The target is an ACT domain-containing protein from Bacteroidota.

Target sequence: MIKILGIKIIDRIKEAGLTQGVLSKHASVITTRMGFHEVTDEVCSREAYIIIHLNGDPSEYERLEKDLEVLGGIEIREMVFNSENEPQNNLPGSGNVEILGLLVERAPEVVISVQKIFTSYGCNIRTRLGVNEVFFGQPAGMIILELKGDIKQRLLLERDLKSLQKVHVRTMVF

Starting binder sequence: MKVYVEINLGGGNYFSRELELTPDSPDDPDDPDTVYVRVVAYDPDDPTKPIRVVDVYVPKDVL

Structure prediction before any mutation:
Amino acid sequence: MIKILGIKIIDRIKEAGLTQGVLSKHASVITTRMGFHEVTDEVCSREAYIIIHLNGDPSEYERLEKDLEVLGGIEIREMVFNSENEPQNNLPGSGNVEILGLLVERAPEVVISVQKIFTSYGCNIRTRLGVNEVFFGQPAGMIILELKGDIKQRLLLERDLKSLQKVHVRTMVF
Amino acid sequence: MKVYVEINLGGGNYFSRELELTPDSPDDPDDPDTVYVRVVAYDPDDPTKPIRVVDVYVPKDVL
């Protein structure tokens, strides 16, 4: 089972150290940690987002999640990739930041189709992060998209990605 | 491990990096068992002004 945790840190100047401490304590279950933020002096720009890629025993995730839940000044969301048949429950974006997680099974036709969609919706993608992964013993790619722009366009991007076979789409909103 | 980072800077400008991370890559000063890379994108109109940071952490035992 692959799990992605999304963490919004409301004020990274105040809160990042405690969050980093918890993540370091649980480093054995984290395969990748990626963070992003804007650079400015303004308070609303002190927000930071951390994307944590977990791949292992779900019981070990529970301890990490409990330690995070007691911290103040953060919001936590999750994505789970455990079966190609799992229903995707999307709530419409109610927050300011939408993040898509894509688990892309590696095949040439799939990669080409995904790239065409990214090109078509380039204005709606603020940040794209990618790492190699293994999914049910096969090569895959994990792609994280920080979305921007009009919600109708973001929903069309999501729909078009979901129309592809061998592409598993999840979302989180902050 | 390969990590890809792409940032849309606006106005048709993009910043991208492909990182090849190995156990010999620079480590996190607070955790020597973790590889750490900071990627900084700068304002296309002012190359001295950073505008976006992406941090990547990967435990060495994953690499």

All structures and binding effects here are model predictions, so experiments might show something different.

If the starting binder, our running best for now, acquires Asp55 to Tyr, which way would binding move? Probably nowhere; the prediction stays about flat. Asp55, in the binder's fourth strand, forms a backbone hydrogen bond with the target's Gly35. Tyr keeps that bond and lays its ring against the target's Met34 and Gly35, but the added contact brings no clear gain, and the swap is left behind.

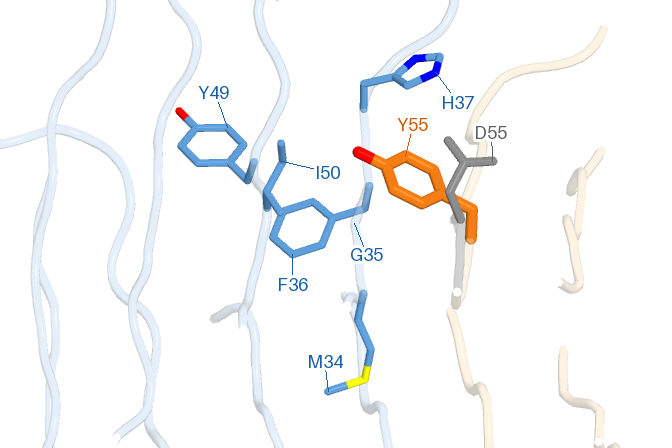
Asp55 to Tyr near the target's Met34 and Gly35, with the old side chain gray, the new one orange and target residues blue. Here and below, any dashes link polar atoms that lie close in one sampled model; the text goes by what most predictions agree on, which may be fewer bonds.

I need a binder at least as good as the running best. Does the Asp55 to Gly mutant clear that bar? No, it is predicted to fall short, and the model cannot place it confidently on the target. Gly could in principle keep the backbone bond to the target's Gly35, but its flexibility may loosen the strand that presents it.

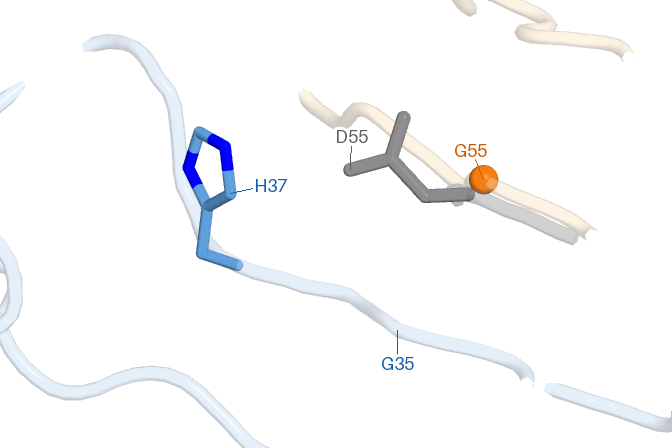
Asp55 to Gly, with the target's Gly35 and His37.

Is Arg52 to Glu something I'd regret ordering? Probably; predicted binding gets worse, with no reliable bound structure. Arg52, also in the binder's fourth strand, forms salt bridges with the target's Glu38 and Glu146 and a hydrogen bond with Thr127, while lying against the similarly charged Arg126. Reversing the charge likely turns those salt bridges into repulsion, outweighing any attraction to Arg126.

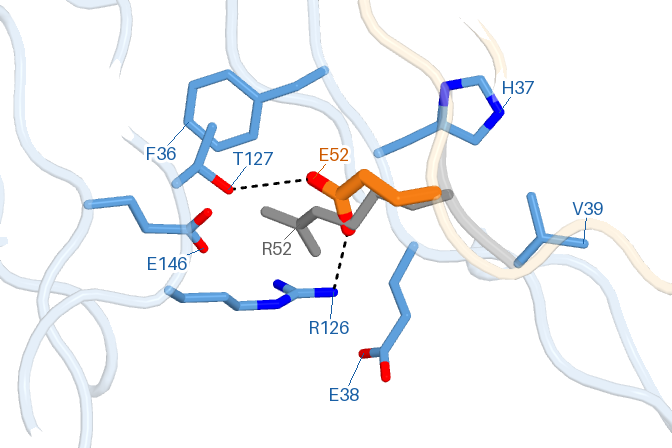
Arg52 to Glu among the target's Glu38, Arg126, Thr127 and Glu146.

Suppose the running best takes on Ile51 to Asn. Where does binding go? Downward, most likely, and the mutant's placement is uncertain. The binder's Ile51 pairs with the target's Val39 through the backbone, so no lost side-chain contact explains this. Branched Ile favors strands much more than Asn does, and may help hold the pairing in shape.

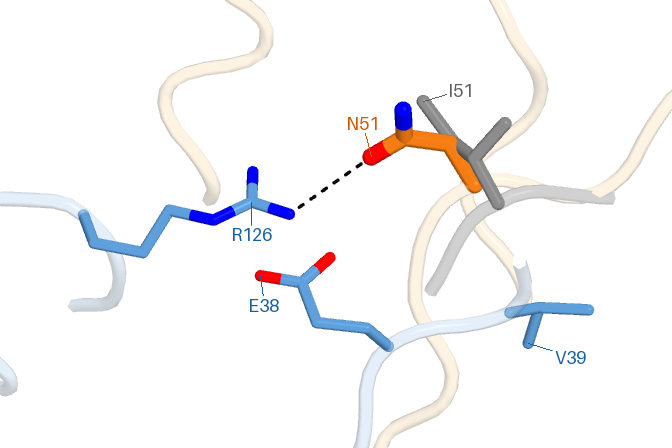
Ile51 to Asn near the target's Glu38 and Val39.

Would the Val5 to His mutant at least match the running best? No, it falls far short in the prediction, and no convincing complex emerges. Val5, in the binder's first strand, rests against the target's Leu129. A polar imidazole ring probably suits that greasy contact poorly in both shape and chemistry.

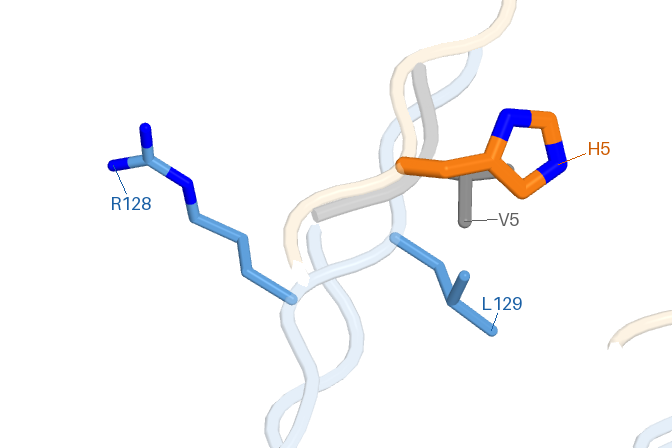
Val5 to His beside the target's Arg128 and Leu129.

Would I be sorry to have ordered Val56 to Phe? Not really; expected binding is about unchanged, and the running best stays as it is. Phe, like Val, touches the target's Met34 from the binder's fourth strand. Elsewhere, the binder's Tyr4 gains contact with the target's Leu129 but loses a hydrogen bond to Arg128. The larger ring seems tolerated without offering an advantage.

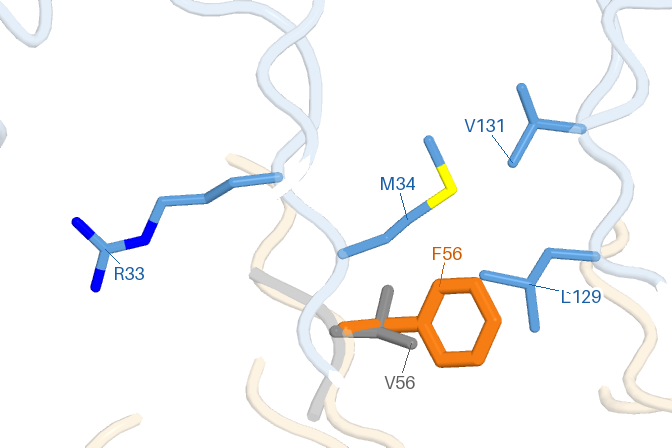
Val56 to Phe, with the target's Met34, Leu129 and Val131.

Which direction would binding take if the running best acquired Val5 to Ile? Upward, most likely, and this mutant becomes the running best. The binder's Ile5 meets the same target residue, Leu129. It keeps the branched, nonpolar character that His lacks, and its extra carbon plausibly fills the space more snugly.

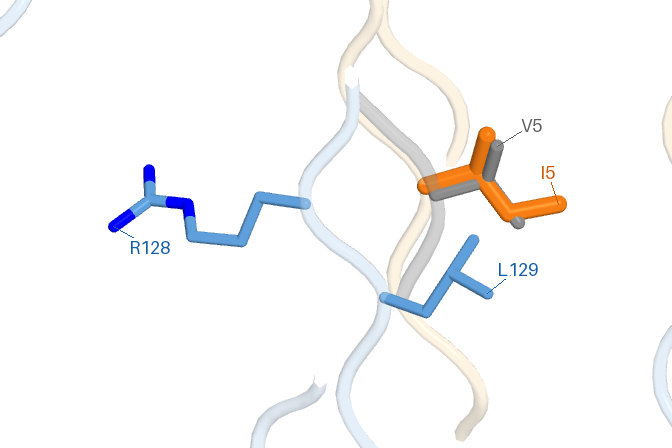
Val5 to Ile beside the target's Arg128 and Leu129.

I want to give up no binding. Does the Asn8 to Ser mutant qualify? No, it is predicted to be far worse, and its bound position is unresolved. Asn8, in the binder's first strand, hydrogen bonds to the backbone of the target's Gly122, and both pairs with and leans on Arg126. Ser is polar too, but is probably too short to replace the amide's reach.

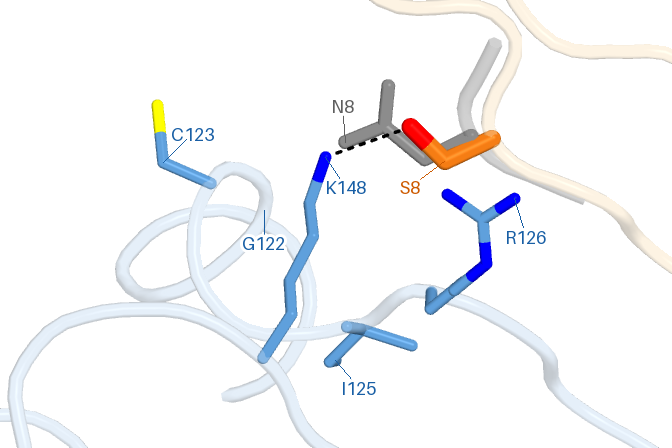
Asn8 to Ser near the target's Gly122, Ile125 and Arg126.

Is Glu6 to Trp an order I'd regret? No, it improves predicted binding and joins Ile5 in the running best. Glu6, in the binder's first strand, has a salt bridge with the target's Arg128. Trp gives that up, keeps the backbone bond and packing with Arg128, and reaches the target's Ile125. The binder also gains hydrogen bonds from Asn8 to the target's Ile125 backbone and from Arg52 to Thr127, while its Tyr4 settles against Gly130. Broad ring contact appears to be worth more here than the charge pair.

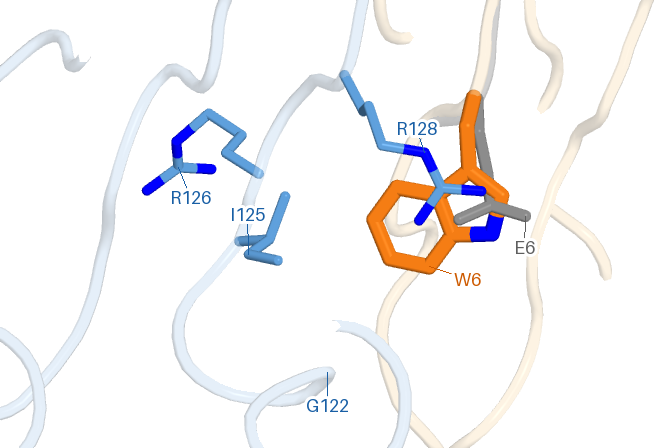
Glu6 to Trp, with the target's Ile125 and Arg128.

If the running best, now carrying Ile5 and Trp6, acquires Asp55 to Tyr, how would binding move? Sharply downward, most likely, with no dependable fit to the target. The binder's Asp55 still pairs with the target's Gly35, and the contacts do not explain why a previously neutral swap now costs so much. Its effect may depend on the surrounding sequence.

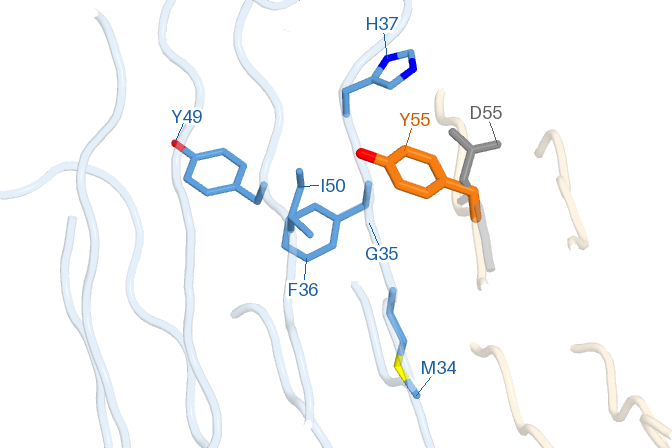
Asp55 to Tyr near the target's Met34, Gly35 and Phe36.

Does a mutant combining Tyr14 to Ile, Ile51 to Val, Arg52 to Glu and Asp55 to Ala hold its own against the running best? No, computed binding is far worse, and the complex is uncertain. Tyr14, in the binder's second strand, has no lasting target contact, while Ile51 and Asp55 pair with the target's Val39 and Gly35. Losing Arg52's salt bridges to the target's Glu38 and Glu146 is a reasonable suspect, since that swap hurt alone, but the blame cannot be divided up.

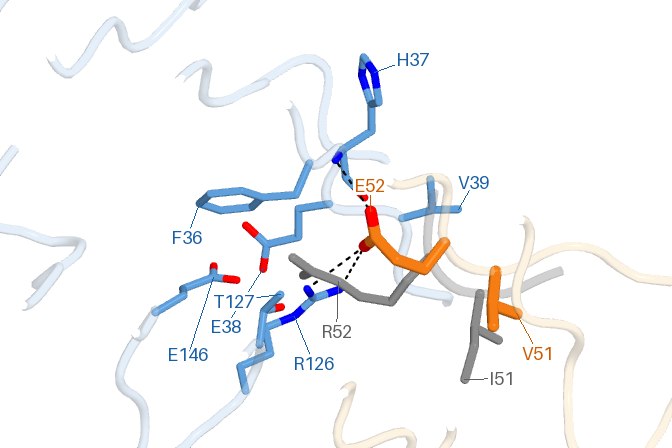
Arg52 to Glu and Ile51 to Val, with the target's Glu38, Val39, Arg126 and Glu146.

Would I regret choosing Trp6 to Phe? Probably; modelled binding gets worse, so the binder keeps Trp6. Phe retains the backbone bond and packing with the target's Arg128 but no longer touches Ile125. This suggests that the reach of Trp's larger ring matters, beyond simply being aromatic.

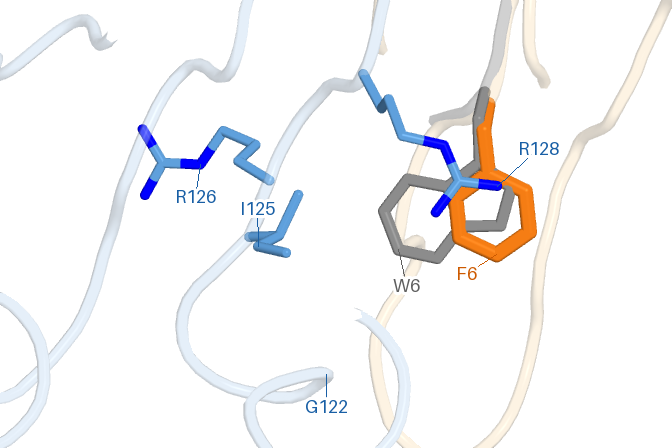
Trp6 to Phe, with the target's Ile125 and Arg128.

Imagine the running best with Tyr4 to Trp. Which way does binding shift? Upward, by the prediction, and the swap is carried forward. Tyr4, in the binder's first strand, pairs with the target's Gly130 and lies against it. Trp does the same and extends over the target's Val131 and Asn132. Gly has no side chain, which probably leaves room for a wide, flat ring.

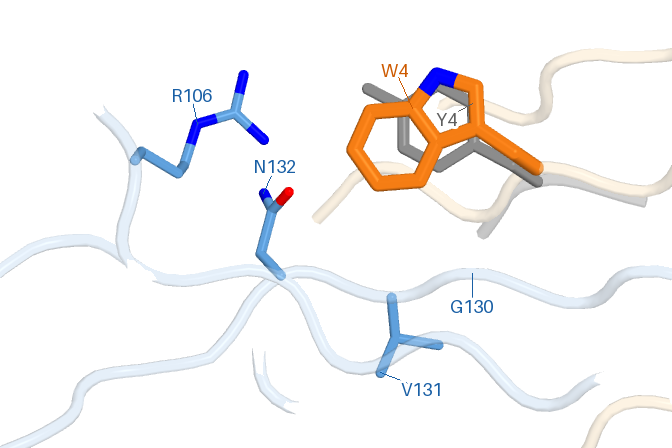
Tyr4 to Trp over the target's Gly130, Val131 and Asn132.

I need to at least equal the running best. Does the Asp61 to Arg mutant manage that? Yes, it is predicted to surpass it, and takes its place. Asp61 sits in a loop near the binder's end, without a steady hold on the target. Arg touches the target's Ser28 and hydrogen bonds to the backbone of Ala27, Ser28 and Ile30. Its long, positive side chain likely suits the carbonyl oxygens exposed where that short helix ends.

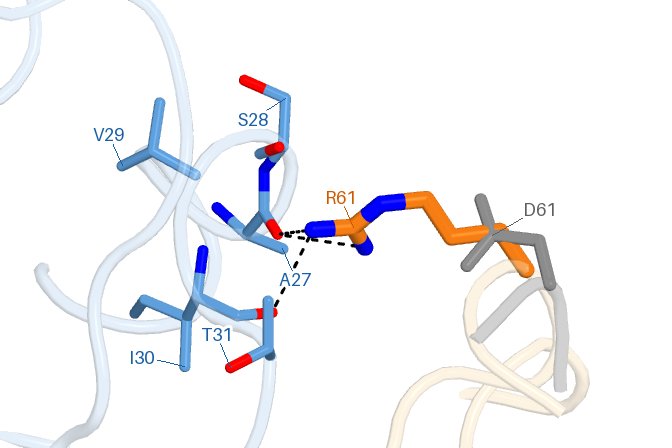
Arg replacing Asp61 near the target's Ala27, Ser28 and Ile30.

What about ordering Tyr14 to Val, Phe15 to Glu, Asp55 to Tyr and Val56 to Ile together: would I regret it? No, expected binding improves, and all four enter the running best. Binder positions 14 and 15, in the second strand, make no steady target contact before or after. Tyr55 keeps the backbone bond to the target's Gly35 and adds packing on Met34 and Gly35, while Ile56 reaches beyond Met34 to Leu129 and Val131.

Elsewhere, the binder's Lys2 gains a backbone bond with the target's Asn132 and its Val54 meets Thr127, while its Met1 and Trp4 lose touch with Thr32 and Asn132, respectively. Fuller nonpolar packing may explain the gain, but no single swap can take the credit, particularly as Tyr55 alone was neutral or very harmful.

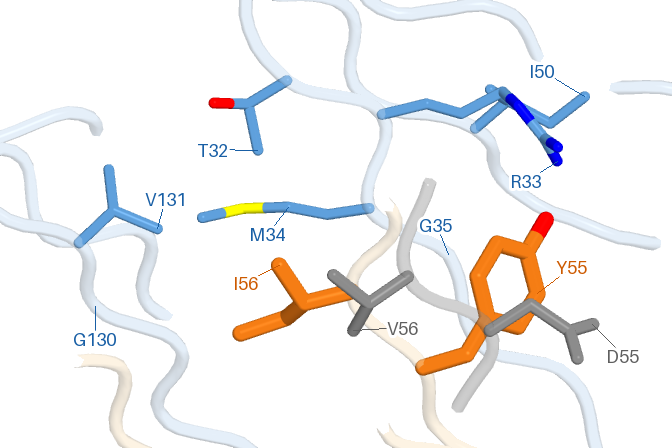
Asp55 to Tyr and Val56 to Ile, with the target's Met34, Gly35 and Val131.

Were the running best to acquire Asp27 to Thr, where would binding head? Probably nowhere; the prediction is about level, and Asp27 stays. Neither residue makes steady target contact from this binder loop, which fits the lack of effect.

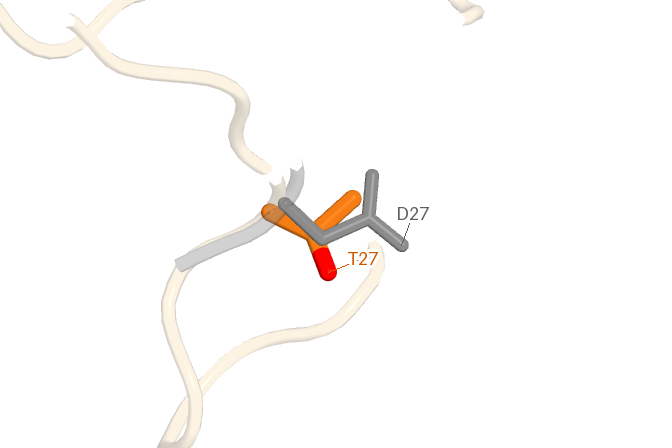
Asp27 to Thr, with no target residue close enough to draw.

Is the Tyr55 to Lys mutant at least as good as the running best? No, it is predicted to fall short, so Tyr55 remains. Lys keeps the backbone bond to the target's Gly35 but loses the ring's packing there and on Met34. The binder's Val3, Val54 and Ile56 also lose contact with the target's Val131, Thr127 and Leu129, respectively. In this sequence, the ring may help seat the neighboring interface.

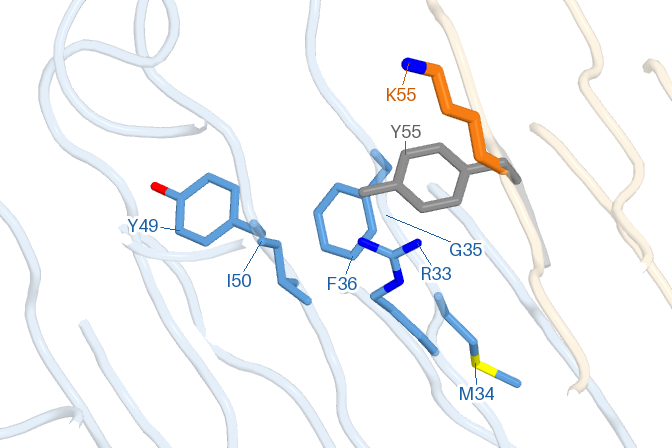
Tyr55 to Lys near the target's Arg33, Met34 and Gly35.

The best design overall carries Trp4, Ile5, Trp6, Val14, Glu15, Tyr55, Ile56 and Arg61. It is predicted to bind far better than the starting binder, with a confidently modelled interface.

Final binder sequence: MKVWIWINLGGGNVESRELELTPDSPDDPDDPDTVYVRVVAYDPDDPTKPIRVVYIYVPKRVL

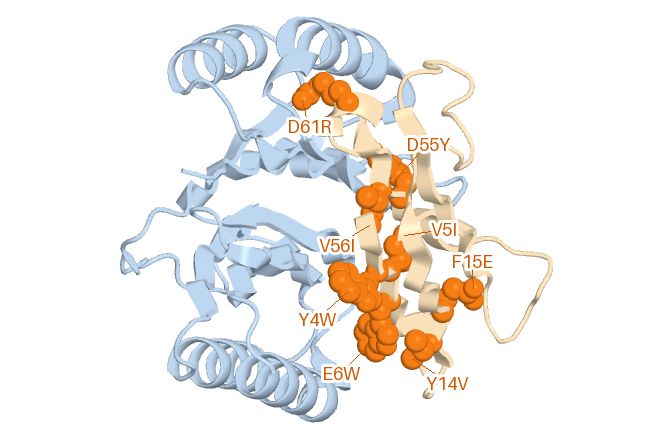
The final complex, with the target pale blue, the binder pale orange and side chains that differ from the start as orange spheres.

So what does this target want from a binder? The predictions favor backbone pairing along two target stretches: the binder's first strand against Arg126 to Asn132, and its fourth against Arg33 to Val39. On the first, they favor Trp4 over the target's Gly130 and Val131, branched nonpolar Ile5 against Leu129, Trp6 spanning Ile125 and Arg128, and Asn8 reaching the backbone at Gly122. On the fourth, they favor strand-forming Ile51, positive Arg52 near the target's Glu146, and a nonpolar residue at 56 against Met34. Beyond it, Arg61 supplies hydrogen bonds to the target backbone around Ser28. Tyr55 suits the final sequence but cannot be assumed to help in others.

The predictions disfavor His at binder position 5, the smaller Phe at 6, Ser at 8, Asn at 51, a negative charge at 52, and Gly or Lys at 55.